The target was the TPR repeat-containing protein PA0015.

Target sequence: MMIEGLEKMLAKGVDNALLRFGLGKGYLDAGDAERAAEHLQRCVEQDPKYSAGWKLLGKARQAAGDLAGARQAWEQGLATAATHGDKQAEKEMTVFLRKLDRART

Starting nanobody (VHH), numbered sequentially along the chain: EVQLVESGGGVVQPGGSLRLSCAASGFTFSPSTMYWYRQAAGIERELIASIERLWNTFYVDSVKGRFTISRDNSENTMYLQMNSLRAEDTGLYYCAALTRDPLTGRVSLYWGQGTLVTVSS

Modelled complex:
Amino acid sequence: MMIEGLEKMLAKGVDNALLRFGLGKGYLDAGDAERAAEHLQRCVEQDPKYSAGWKLLGKARQAAGDLAGARQAWEQGLATAATHGDKQAEKEMTVFLRKLDRART
Amino acid sequence: EVQLVESGGGVVQPGGSLRLSCAASGFTFSPSTMYWYRQAAGIERELIASIERLWNTFYVDSVKGRFTISRDNSENTMYLQMNSLRAEDTGLYYCAALTRDPLTGRVSLYWGQGTLVTVSS
Repeated sequence: MMIEGLEKMLAKGVDNALLRFGLGKGYLDAGDAERAAEHLQRCVEQDPKYSAGWKLLGKARQAAGDLAGARQAWEQGLATAATHGDKQAEKEMTVFLRKLDRART
Repeated sequence: EVQLVESGGGVVQPGGSLRLSCAASGFTFSPSTMYWYRQAAGIERELIASIERLWNTFYVDSVKGRFTISRDNSENTMYLQMNSLRAEDTGLYYCAALTRDPLTGRVSLYWGQGTLVTVSS
């Protein structure tokens, strides 16, 4: 019960980007994309250089039907990855954005 | 296999100092968030300090200014420098790690077995 343990930590005031990522991942796997996106927004606010956070935030927003928000997350994540030299994250988010553009047609 | 092994506990007089270590293995150490918790007899385990991958630290008020958390990513080790120890600091001190499984992306909390700190005259 990974979500429950992480929620208990959050309720006691333990709050950081990796905790928020874990909650986001857990809720997304459980099919609660809206709750996942809320936690992942906090994740990237706490650690804007955490490329995995931006990638998953976009995925959570996309799963919640927020395509504009997914685009914004991947665009911001791409810009941040470029600033700190994370070439792998740049490639991954470029692919996500390309797929999002194709899905509009 | 994730392992967290605490050391450095012992008996010390009020006002004294101790340095605790937590040696970690079985996971990628540098991106993890590391914690010190303590548990006094009859009380629920409480967070006392944390340190994130980008070196942001947190301390509860009762230890702020007296305890310093640090990490050495090249040694896969976290430390707790405890100064100006008080009787109320007596307890079992646990290392904990929040880490991401690289295969699944799941984040889990792992615990050491603890090291005993006794502050008595």

All structures and outcomes below were computed rather than measured, with each effect judged by comparing predicted interfaces.

## Mutant 1: R53D and R100G

Together, R53D in CDR2 and R100G in CDR3 were predicted to destabilize the complex severely. In the starting design, R53 formed a salt bridge with target D47, and R100 lay against target F21. The mutant could not be placed reliably on the target. Aspartate may have repelled D47, and glycine has no side chain to offer F21, but the pair did not separate these effects. The starting design remained the current lead.

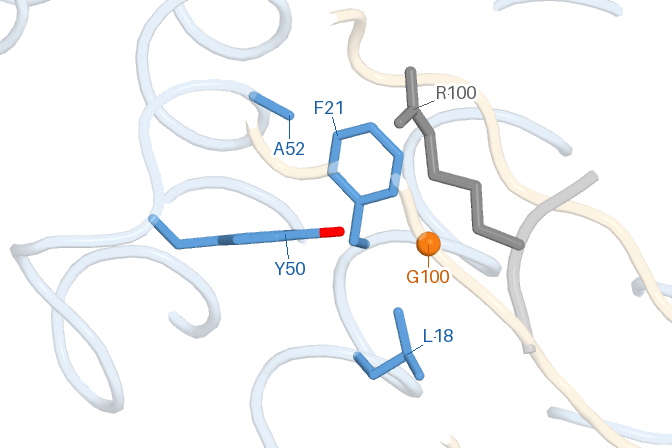
R100G is shown near target L18, F21, Y50 and A52, with the old side chain in gray, the new residue in orange and target residues in blue. Throughout, dashed lines are the polar contacts of just the one model drawn; the description keeps to bonds found in a majority of the models.

## Mutant 2: R53Y and T104E

Combining R53Y with the CDR3 mutation T104E was also predicted to destabilize the complex greatly. Tyrosine lacks the charge that paired R53 with target D47. T104 had only grazed target K25, and although glutamate can pair with lysine, no dependable binding arrangement emerged to show whether it did. Either mutation could have contributed, and neither was kept.

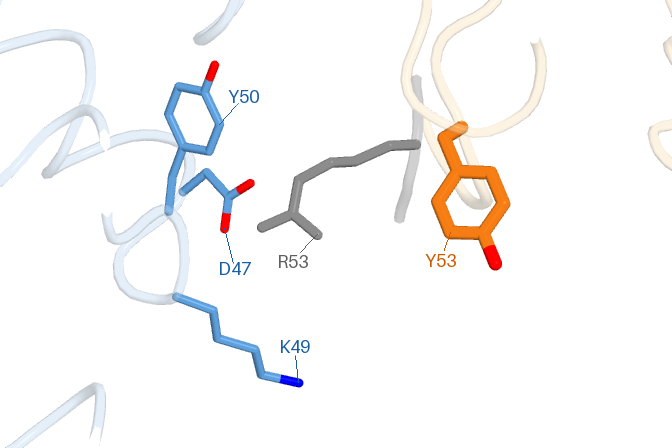
R53Y is shown beside target D47, K49 and Y50.

## Mutant 3: L109W

A large destabilization was predicted for L109W in CDR3. The leucine had rested against target M9, a good match between nonpolar side chains. Tryptophan is also hydrophobic, but its broad, rigid ring may have needed more room than the site offered. The mutant's position on the target was too uncertain to confirm this.

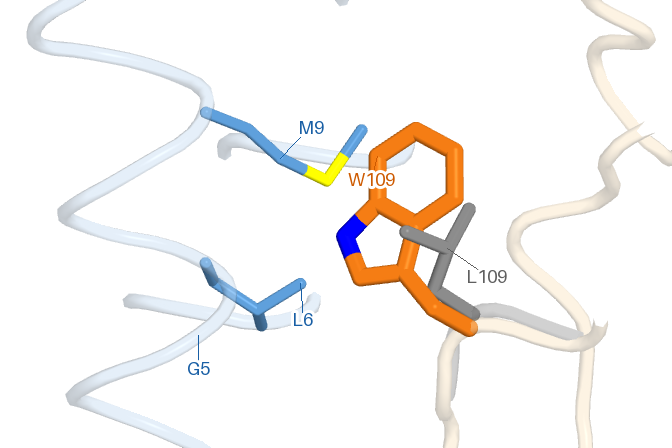
L109W is overlaid on the earlier design's pose, near target G5, L6 and M9.

## Mutant 4: L98I

The CDR3 mutation L98I was predicted to destabilize the complex sharply. L98 had nestled against target L18 and L19, while the mutant had no clear placement. Isoleucine has the same volume as leucine but branches closer to the backbone, so the result suggested that this hydrophobic patch was sensitive to side-chain shape.

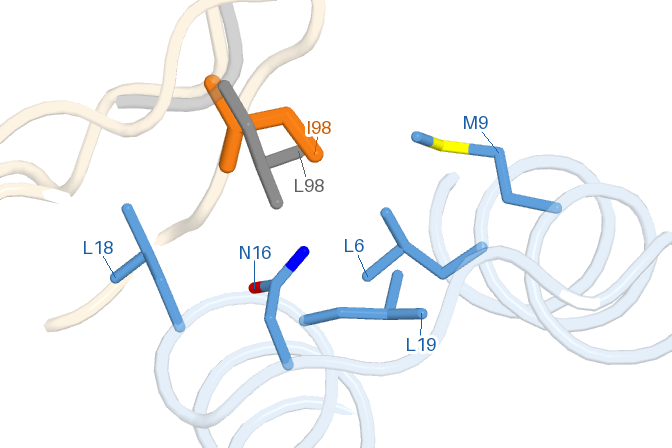
L98I is overlaid on the earlier design's pose, among target L6, M9, N16, L18 and L19.

## Mutant 5: R53D

On its own, R53D was predicted to destabilize the complex severely. It replaced the positive partner of target D47 with a short, negative side chain, plausibly turning attraction into repulsion, although the new contacts could not be established. This mutation was thus enough to cause a large loss without the R100G that accompanied it in mutant 1.

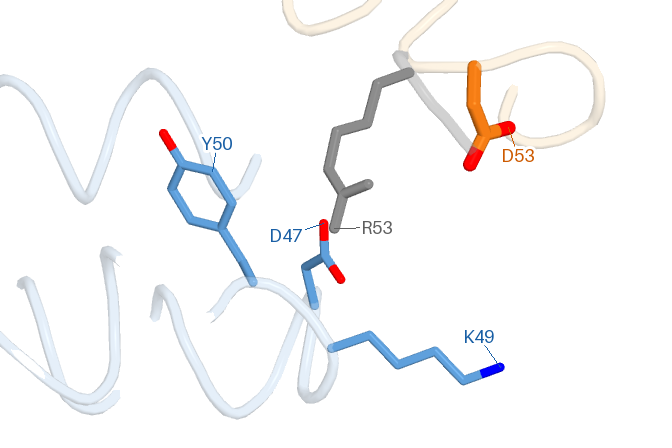
R53D is overlaid on the earlier design's pose, beside target D47, K49 and Y50.

## Mutant 6: R53K

With R53K, the prediction was again a much less stable complex, with no reliable binding geometry. Lysine retained the positive charge used in the salt bridge to target D47, so charge alone appeared insufficient. Arginine reaches farther, and its flat guanidinium group can donate hydrogen bonds in several directions, which may explain why lysine could not stand in for it.

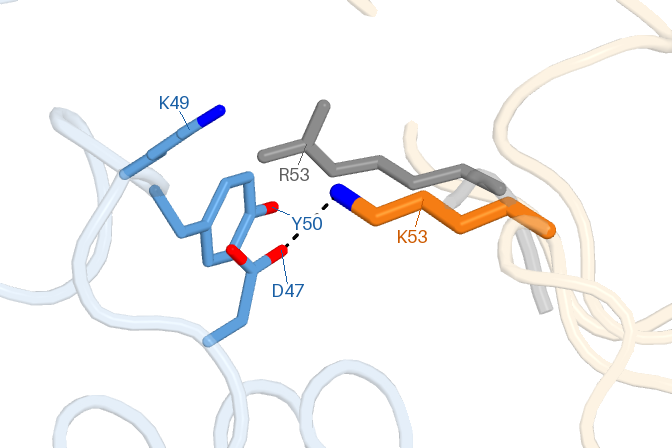
R53K is shown with target D47, K49 and Y50.

## Mutant 7: Y35W

Y35W in CDR1 was predicted to be strongly destabilizing. The tyrosine had contacted target M9 and V14 while hydrogen bonding to target N16, suiting a spot that was both nonpolar and polar. Tryptophan is larger and lacks the hydroxyl, so it may have upset both roles. Where the mutant sat on the target remained unclear.

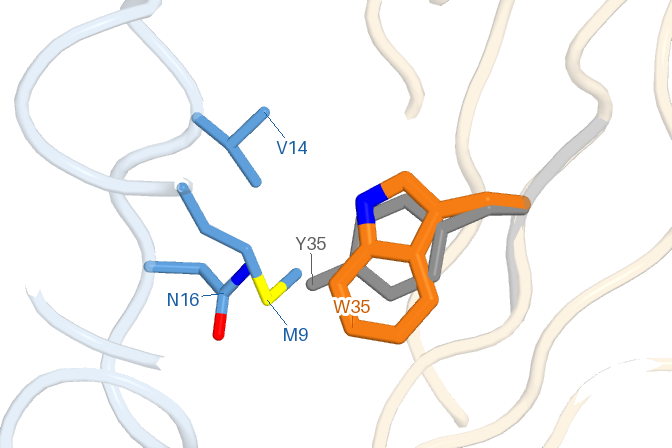
Y35W is overlaid on the earlier design's pose, next to target M9, V14 and N16.

## Mutant 8: V107L

The complex was predicted to lose much of its stability with V107L in CDR3. V107 had fitted against target L18 and G22. A glycine in a helix lets a partner come very close to the backbone, so the longer leucine may have been hard to accommodate. No trustworthy arrangement was obtained to check this.

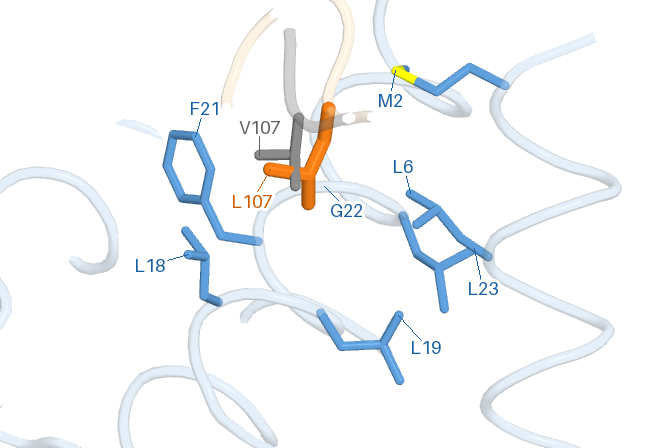
V107L is overlaid on the earlier design's pose, with target residues including L18, F21 and G22.

## Mutant 9: E52D and R100G

Pairing E52D in CDR2 with R100G was predicted to destabilize the complex greatly, and left the binder without a well-defined position. E52 had touched target N16, and R100 had touched target F21. Aspartate keeps the charge of glutamate with less reach, while glycine removes the side chain altogether. Either contact might have suffered, but neither mutation was tested alone.

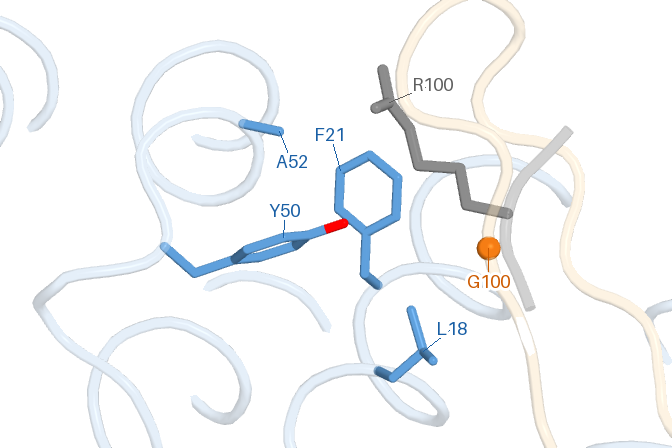
R100G is shown near target L18, F21, Y50 and A52.

## Mutant 10: L109F

L109F was predicted to destabilize the complex, though less drastically than L109W. Whether phenylalanine preserved the leucine's contact with target M9 was unknown, because the mutant's placement was uncertain. Both aromatic replacements had fared worse, the larger one more so, suggesting a preference for a smaller aliphatic side chain. The starting design was still the current lead.

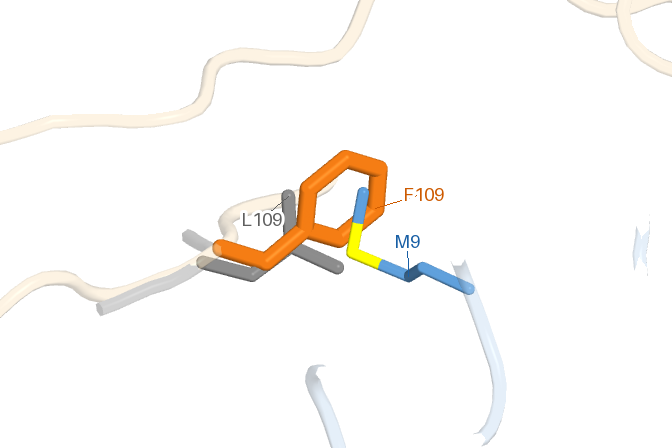
L109F is shown beside target M9.

## Mutant 11: R106D

R106D in CDR3 was predicted to stabilize the complex. The arginine had leaned against target M2, whereas the aspartate formed a salt bridge with target K25. It also came close to the negative charge of target D29, but the attraction to the lysine apparently outweighed both that repulsion and the lost contact. This mutant became the current lead.

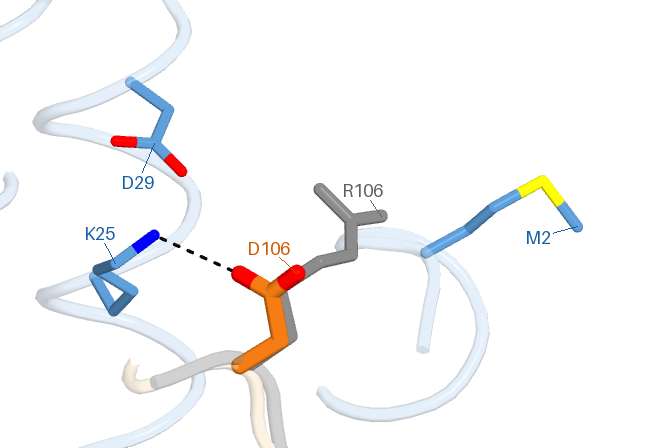
R106D is shown with target M2, K25 and D29.

## Mutant 12: T104V

Added to the current lead, T104V was predicted to destabilize the complex. Position 104 made a backbone hydrogen bond to target K25 both before and after the mutation, so the contacts did not explain the loss. Replacing a hydroxyl with a methyl group might have affected the loop's shape or hydration. Threonine was retained.

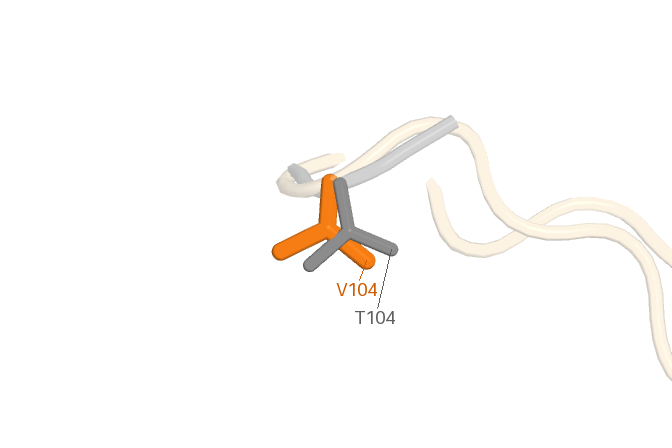
T104V is shown with no target residue close enough to be drawn.

## Mutant 13: L98V

For L98V, the predicted destabilization was large, and the binder could no longer be positioned with confidence. Valine is shorter than leucine and may have fallen short of target L18 and L19. Like the isoleucine in mutant 4, it also branches next to the backbone, so both results pointed to a need for hydrophobic bulk farther out along the side chain.

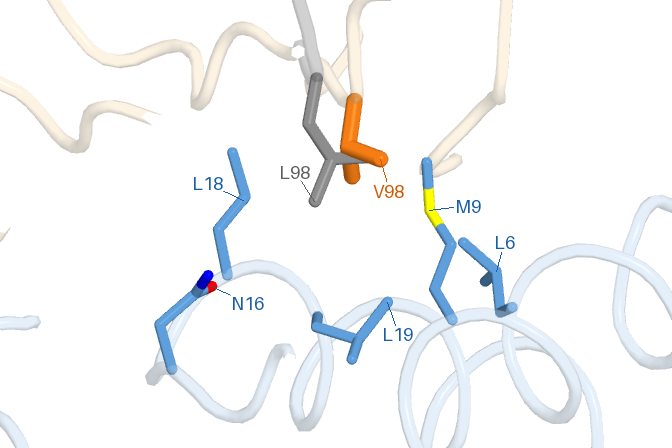
L98V is shown among target L6, M9, N16, L18 and L19.

## Mutant 14: G105D

G105D in CDR3 was predicted to stabilize the complex strongly. The glycine had only skimmed target F21 and K25. Aspartate settled against both and formed a salt bridge with target K55, so the neighboring binder residues D105 and D106 now each paired with a target lysine.

Other contacts in the loop shifted. Binder R100 gained contact with target A52 but came near the like charge of target K55. Binder T104 lost its backbone hydrogen bond to target K25, and binder V107 lost contact with target L18. The new interactions seemed to outweigh these costs, and the mutant carrying G105D and R106D became the current lead.

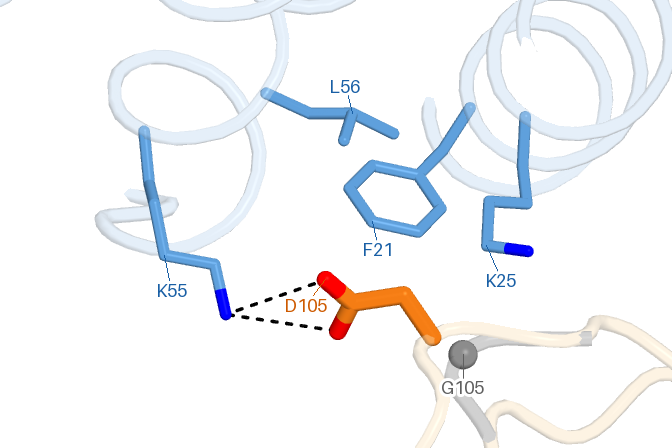
G105D is shown with target F21, K25, K55 and L56.

## Mutant 15: D105V

A much less stable complex was predicted for D105V. Valine still lay against target F21 and K25 but could not form the salt bridge with target K55. The shifts around binder R100, T104 and V107 were reversed, and a contact between binder framework residue L47 and target V14 disappeared.

Since both glycine and valine fared far worse than aspartate, the benefit at this position probably came from the charge pair more than from filling space. D105 was kept.

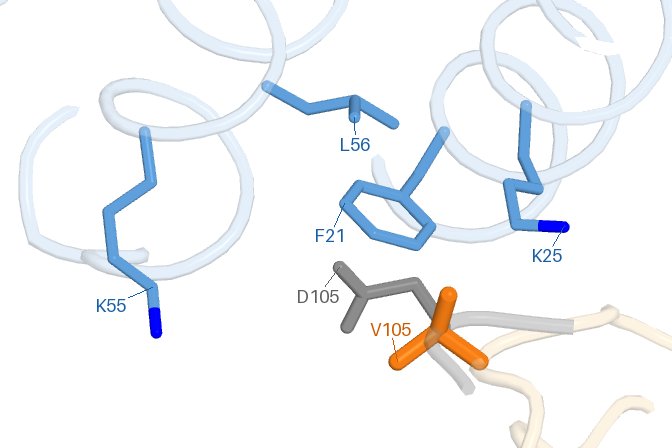
D105V is shown near target F21, K25, K55 and L56.

## Mutant 16: P31M

P31M in CDR1 was predicted to leave the stability of the complex essentially unchanged. The proline had made only glancing contact with target L18. Methionine reached target Y50, and binder V107 regained its contact with target L18. These additions brought no clear benefit, perhaps because exchanging a rigid proline for a flexible residue carried an offsetting cost. The mutation was not carried forward.

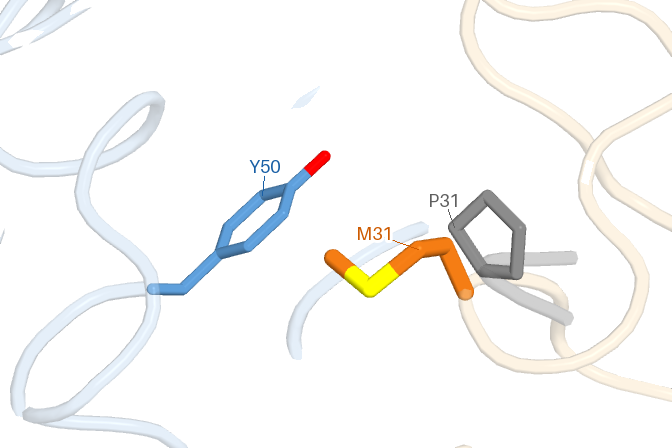
P31M is shown beside target Y50.

## Mutant 17: W55G and L98M

The combination of W55G in CDR2 and L98M in CDR3 was predicted to stabilize the complex. Position 55 had no consistent contact with the target as either tryptophan or glycine. M98 preserved the contacts with target L18 and L19 and extended to target M9, while binder T33 gained contact with target L18.

A long, unbranched methionine plausibly suited this patch, in keeping with the losses seen for isoleucine and valine. However, W55G could have acted indirectly through the shape of CDR2, so the gain could not be assigned to either mutation. Both were kept.

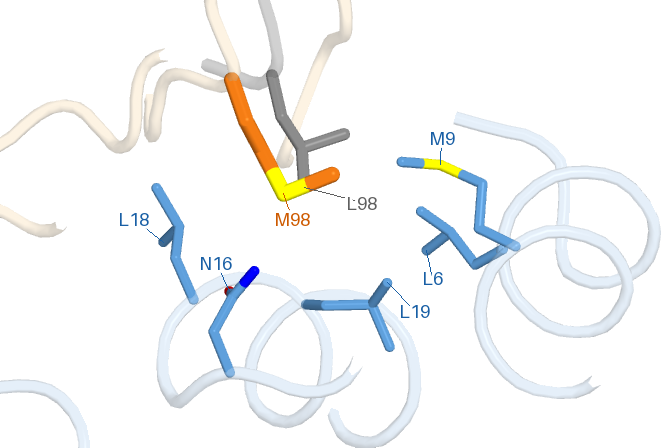
L98M is shown among target L6, M9, N16, L18 and L19.

## The resulting design and the target's preferences

The best design overall was mutant 17, which carried W55G, L98M, G105D and R106D. It was predicted to form a far more stable complex than the starting nanobody, with a confidently modelled interface.

Final sequence: EVQLVESGGGVVQPGGSLRLSCAASGFTFSPSTMYWYRQAAGIERELIASIERLGNTFYVDSVKGRFTISRDNSENTMYLQMNSLRAEDTGLYYCAAMTRDPLTDDVSLYWGQGTLVTVSS

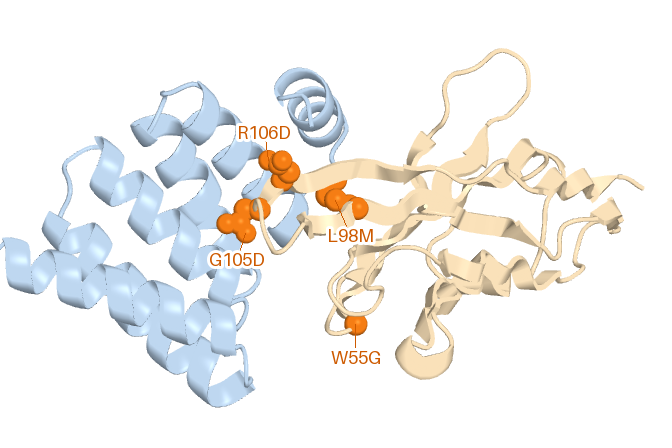
The whole final complex is shown with the target in pale blue, the binder in pale orange and the side chains that differ from the start as orange spheres.

The predictions favored a binder that covered the target's nonpolar surface with closely fitting side chains. Against target M9, L18 and L19, position 98 was best served by methionine, tested only alongside G55, while leucine was also workable. Tyrosine at position 35 met target M9 and V14 and hydrogen bonded to N16. A compact valine at 107 suited target F21 and G22, and leucine was preferred at 109. Binder T33 and L47 added contacts with target L18 and V14, respectively.

Around that surface, the predictions favored complementary charges: aspartate at 105 for target K55, aspartate at 106 for target K25, and arginine at 53 for target D47. In the final model, R53 also touched target Y50 and hydrogen bonded to the backbone of target K49. Binder E44 paired with target K12 but was never varied. Binder E52 engaged target N16 and the backbone of A17, and binder R100 engaged target F21, Y50 and A52, which argued for keeping both, although neither was mutated alone.

The predictions disfavored isoleucine or valine at binder position 98, extra bulk at 35, 107 or 109, valine at 104, loss of the negative charge at 105, and every tested replacement of R53, including lysine.